Nanobody variants against a manganese transport regulator

A leucine on a helix near the C-terminus stood at the centre of this site on the Eubacteriales manganese transport regulator, ringed by the starting nanobody's hydrophobic side chains. All structures and binding changes here were computed, not measured in the lab.

Target: MEFSNAALRYLVAVYELSDGGSAVRSVDIARMMEVSPASVVHMMGVLSQGGFVRKRRYGQVQLTGEGIRTANRLYTKAALLEAFFLQELGVDDQIARRDAVSCLFALSEESIEHICCRALQKEAREPIILQASGA

Starting nanobody: QVQLVESGGGVVQPGRSLRLSCAASGFTVSNYLMGWYRQAPGKQRELVAYIIPLASTTRYADSVKGRFTISRDNSKNTMYLQMNSLKPEDTAVYYCARWDVDDAGKLYWGQGTQVTVSS

This is the structural model for those sequences.
């Protein structure tokens, strides 16, 4: 990866706030991440230079197509790590989410991929049955 | 309203190929983590392959690496599993699944399609 883990944390935050691509305000990013507005402005510049976001009017930013694809990949892995902590380890909801995000940026890609596989295998237990169960 | 319908199973000889299809309705396939699972007689359902949403990143179970390929065709809202060099141990009911990030990682299943590899 070309970017620091800090830059990638910001990318994921923009993705979550955008709900899949809508422009988001820098102040909302700062609130969510509990950082200064100056830190957000700096990091949005880094992400913009990398081709992951573009600036919009009124202090908003919007993910590019590459930004969405990259953020979605990270967000999906974070969600699988969270599911692993909830279901395999029995960790509380808030702790599971916090630990999942931390591990995403602390662990090697290989370790993350194995944990994701374990979460998906564990999730193979009886989920909600879809209406296509007929015929 | 979410539906997953598998097709393409059948009886084939070892070494042959099959392509499974999973036609989806009620959602856009490329926006979700999609996967294939299989269940052989007397065994638990196991993950075969998955594909990450909006990306080409794929992962496979060790037993199928190099032989199976998961893919999707967004224009048909369909996921595929290309199965080459089939072996008797690949005999199973194959299920497509959608993993729902917003629903604590719950899986939504199709009805399955039977694949039988025997001489």

Numbering is sequential along each chain. That leucine, target L120, touched binder L33, L47, Y50 and W99. Each round edited the best design so far, called the parent sequence.

Round 1 combined R59L in CDR2 with V101Y in CDR3. R59 had formed a salt bridge with target E113, and V101 had touched target Y75 and A79. The variant was annotated as affinity-preserving in the prediction, and the parent sequence stayed. L59 met target C117 and Y101 hydrogen-bonded to target T76, perhaps offsetting the lost bridge.

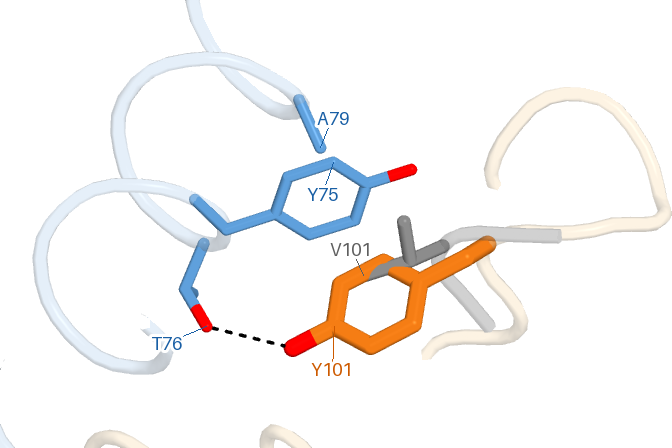
V101Y near target Y75, T76 and A79, with the old side chain gray, the new one orange and target residues blue. In every panel, a dashed line is a polar contact in that particular model; the text counts only contacts that most of the models share.

Round 2 tried L33Y in CDR1 and I52R in CDR2. L33 had rested against target T76, L80 and L120, and I52 against target R73. This form was predicted to perform worse than the parent sequence. It could not be placed reliably, but tyrosine may have crowded the patch while arginine repelled R73.

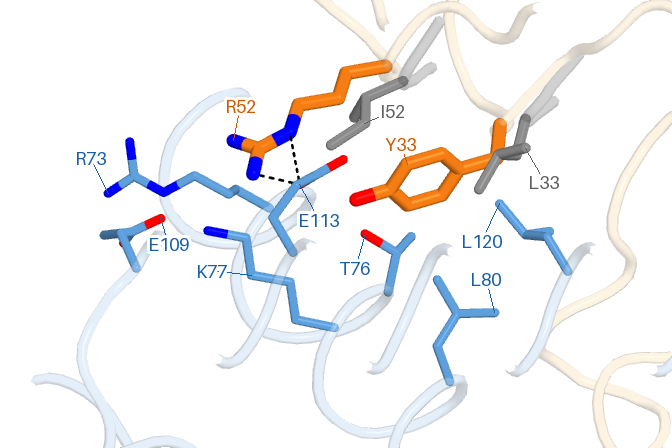
L33Y and I52R with target R73, T76, L80 and L120.

Round 3 made Y50L and L54W in CDR2, where Y50 had touched target L120 and L54 had touched target I68 and N72. Predicted affinity was diminished versus the parent sequence. The binding geometry was uncertain, and either losing an aromatic ring at 50 or adding bulk at 54 could have been responsible.

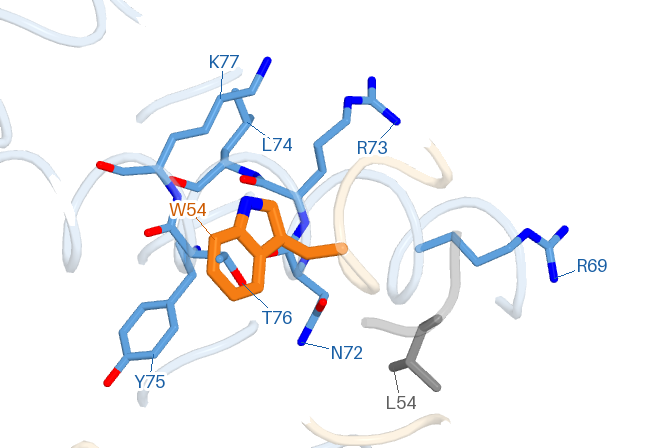
L54W laid onto the earlier pose, near target R69, N72 and R73.

Round 4 paired I52L with A55E in CDR2. I52 had leaned on target R73, while A55 had no steady partner. The variant was modelled as a stronger binder and became the parent sequence. L52 kept the R73 contact, E55 formed a salt bridge to that arginine, and binder Y50 gained a hydrogen bond to target E113. Arginine offers both a greasy stem and a positive tip, so leucine and glutamate plausibly suited it together.

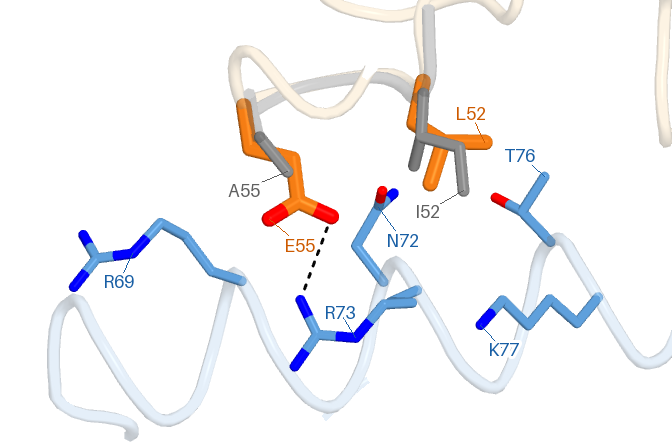
I52L and A55E around target R73 and K77.

Round 5 tried L33Y with T57Y. L33 had contacted target T76, L80 and L120, whereas T57 in CDR2 had no lasting contact. This variant was predicted to perform far worse than the parent sequence. No dependable pose emerged. Both tyrosine-33 variants had lost ground, suggesting limited room there, although neither isolated the edit.

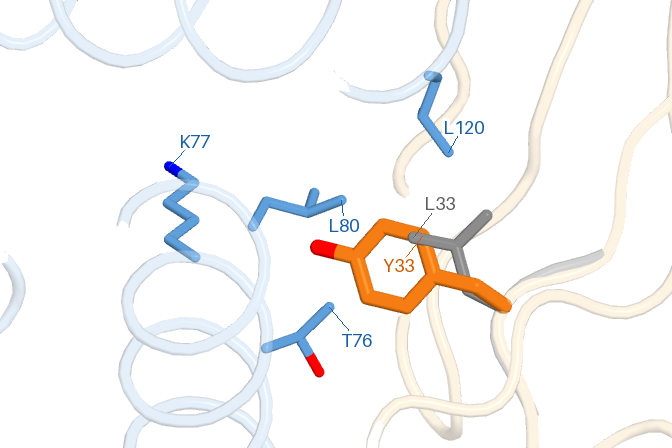
L33Y laid onto the earlier pose, beside target T76, L80 and L120.

Round 6 introduced G105K and L107F in CDR3. G105 had only grazed target E123, and L107 had lain against it. The pair was annotated as affinity-enhancing in the prediction and was carried forward. K105 formed a salt bridge with target E82 and touched A83 and L86, while F107 spread over target L120, E123 and A124. The added charge pair, the broader ring or both may have helped.

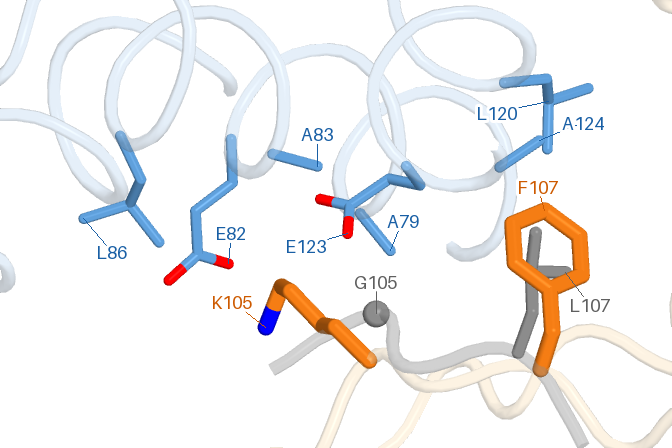
G105K and L107F with target E82, L86, L120 and E123.

Round 7 combined L33D with D102A. L33 had touched target L80 and L120, and D102 in CDR3 had brushed target Y75. This form was expected to perform far worse than the parent sequence. Its placement was unresolved. Burying a carboxylate between leucines would be costly, though D102A may have contributed.

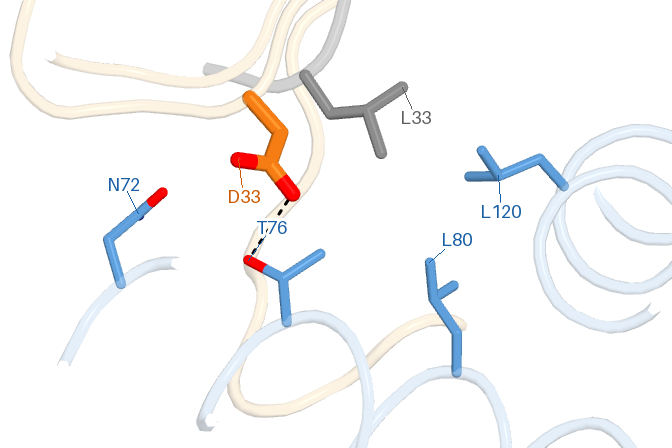
L33D with target T76, L80 and L120.

Round 8 made V101L and Y108R in CDR3. V101 had sat against target Y75 and A79, and Y108 had no regular target contact. Computed affinity was sharply diminished versus the parent sequence. L101 touched target Y75 and T76, leaving A79, binder L52 picked up contact with target R73, and R108 found no partner. These modest changes did not explain so large a drop.

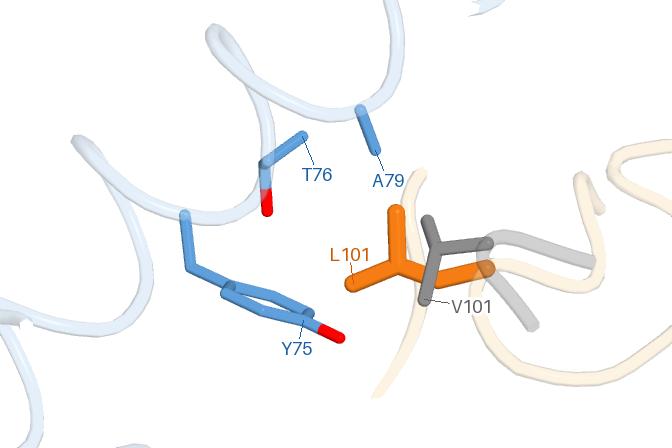
V101L beside target Y75, T76 and A79.

Round 9 tried L54R and E55S. L54 had touched target N72, and E55 had bridged to target R73. As a variant of the parent sequence, this was predicted to be a far weaker binder. There was no trustworthy pose, but adding a positive charge and removing a negative one near target R69 and R73 probably created repulsion.

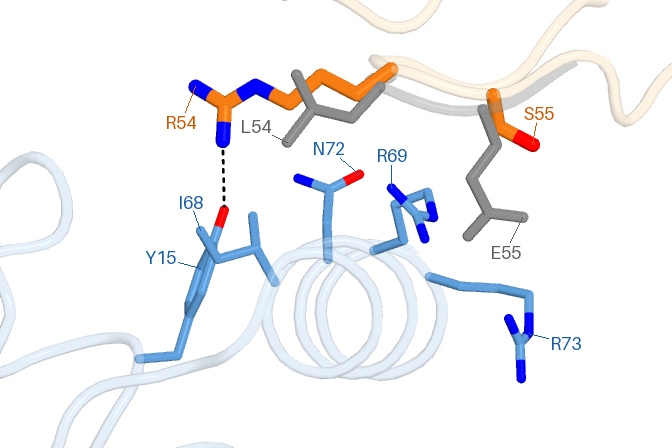
L54R and E55S near target R69, N72 and R73.

Round 10 combined L54G with V101P. L54 had contacted target N72, and V101 target Y75 and A79. The variant was predicted to perform better and became the parent sequence. G54 only skimmed target R69, and P101 kept valine's partners. The backbone of binder N31 gained a hydrogen bond to target N72, and binder L52 and W99 gained contacts with target R73 and T76 respectively, while binder L33 left target L80. Glycine frees a backbone and proline restrains it, so the loops may have settled into a better fit.

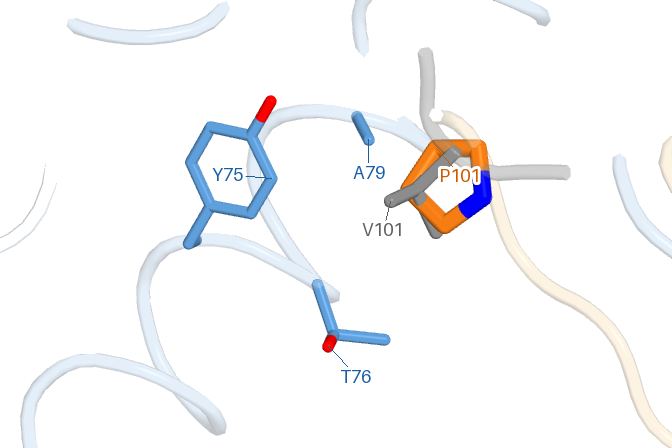
V101P beside target Y75, T76 and A79.

Round 11 made Y50R and W99Y. Y50 had covered target C117 and L120, and W99 in CDR3 had spanned target T76, A79, L80 and L120. The prediction annotated this pair as strongly affinity-lowering. It gave no reliable arrangement, but a charge and a smaller ring would probably cover the hydrophobic surface around L120 less well.

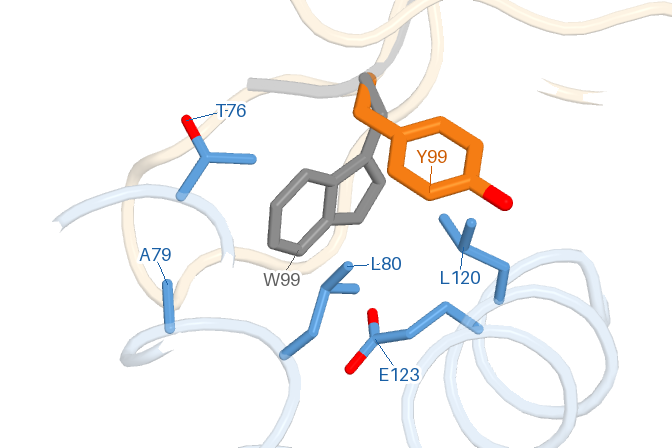
W99Y laid onto the earlier pose, with target T76, A79, L80 and L120.

Round 12 paired W99N with K106V in CDR3. W99 had occupied that same patch, and K106 had lightly touched target E123. This form was modelled as performing far worse than the parent sequence. N99 scarcely reached target L120, V106 met target I128 and L130, and the nanobody shifted, breaking the hydrogen bonds from its framework Y37 and R45 to target L120 and Q121. The tryptophan had probably served as an anchor.

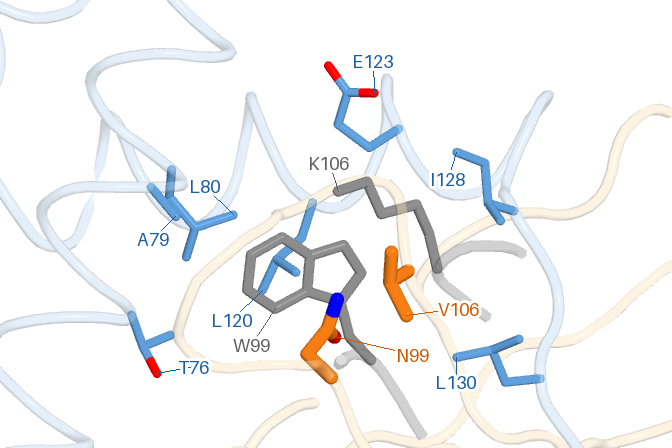
W99N and K106V with target L80, L120, I128 and L130.

Round 13 tried N31S in CDR1 with E55S. The N31 backbone had bonded to target N72, and E55 had paired with target R73. Predicted affinity was about retained, and the parent sequence was kept. S31 preserved the backbone bond, and S55 touched R73 without a salt bridge, suggesting the bridge was dispensable in this background.

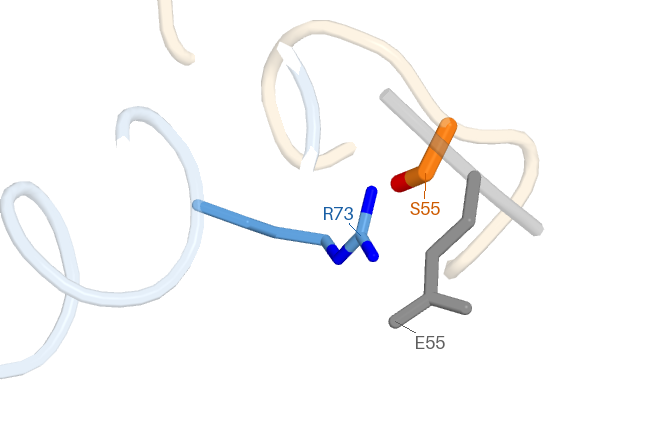
E55S beside target R73.

Round 14 introduced P53Q and G54Y in CDR2. P53 had rested on target N72 and T76, and G54 had just reached target R69. The variant was predicted to be a weaker binder than the parent sequence. Q53 hydrogen-bonded to N72 and T76, and Y54 lay against R69 and N72, but binder N31 and R45 lost their backbone bonds to the target. The new contacts apparently came at the expense of the overall fit.

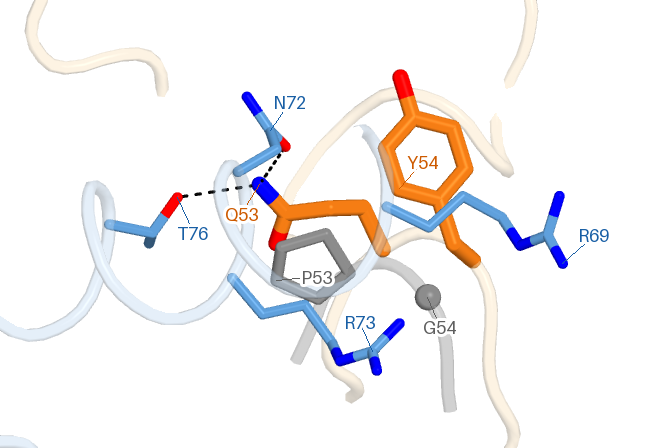
P53Q and G54Y with target R69, N72, R73 and T76.

Round 15 combined G54R with E55S, replacing the glycine near target R69 and the glutamate paired with target R73. This variant was expected to perform far worse than the parent sequence. Its pose was uncertain. Since E55S had been tolerated in round 13, the likelier cause was R54 facing the target's arginines.

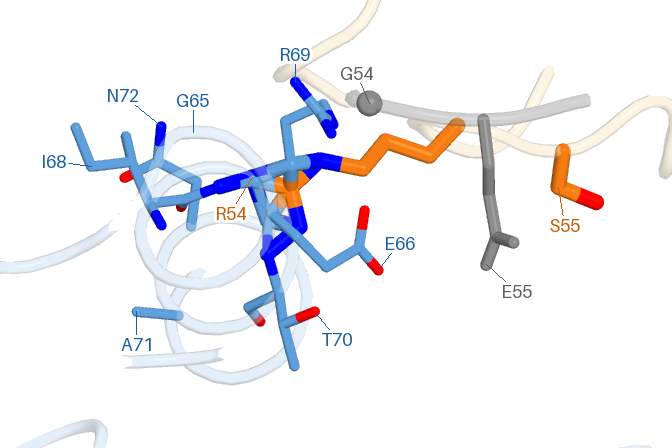
G54R and E55S near target I68, R69 and N72.

Round 16 made P53Q and K106S. P53 had touched target N72 and T76, and K106 had grazed target E123. The pair was annotated as strongly affinity-lowering in the prediction. Q53 again bonded to N72 and T76, and S106 had no steady partner. Binder N31 again lost its bond to N72, and binder P101 left target A79. Proline may have held CDR2 in a useful shape, though K106S could share the blame.

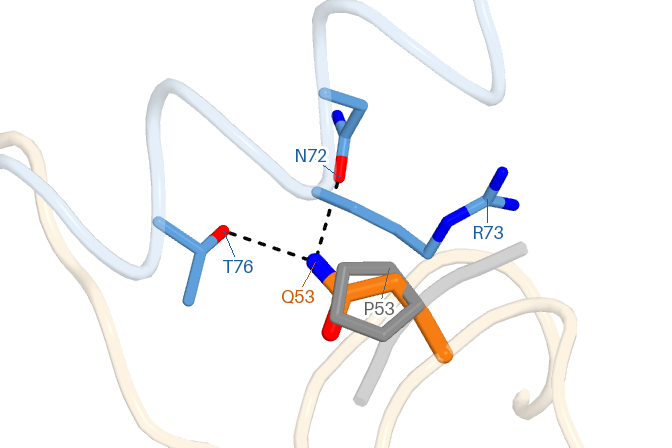
P53Q with target N72, R73 and T76.

The best design came from round 10 and carried I52L, L54G, A55E, V101P, G105K and L107F. It was predicted to bind far better than the start, with a confidently modelled interface.

Final nanobody: QVQLVESGGGVVQPGRSLRLSCAASGFTVSNYLMGWYRQAPGKQRELVAYILPGESTTRYADSVKGRFTISRDNSKNTMYLQMNSLKPEDTAVYYCARWDPDDAKKFYWGQGTQVTVSS

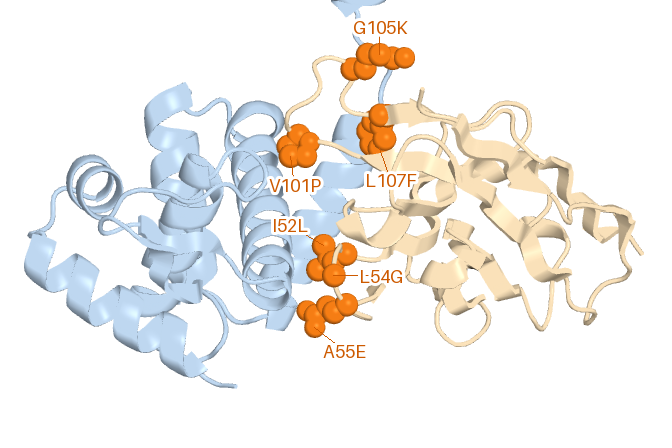
The final complex, with the target pale blue, the binder pale orange and side chains that differ from the start as orange spheres.

The predictions favored a hydrophobic core of binder L33, Y50 and W99 around target L120, with F107 nearby and framework Y37, R45 and L47 supplying hydrogen bonds. In CDR2 they favored leucine at 52 against target R73, proline at 53, glycine at 54, and glutamate or serine at 55. In CDR3 they favored proline at 101 against target Y75 and A79. K105 was carried along, but its salt bridge was absent from the final interface. They disfavored variants with charge at 33 or 50, tyrosine at 33, smaller residues at 99, glutamine at 53, or arginine at 52 or 54 near the target's own arginines. Because every edit came with a partner, these single-position preferences remained inferences.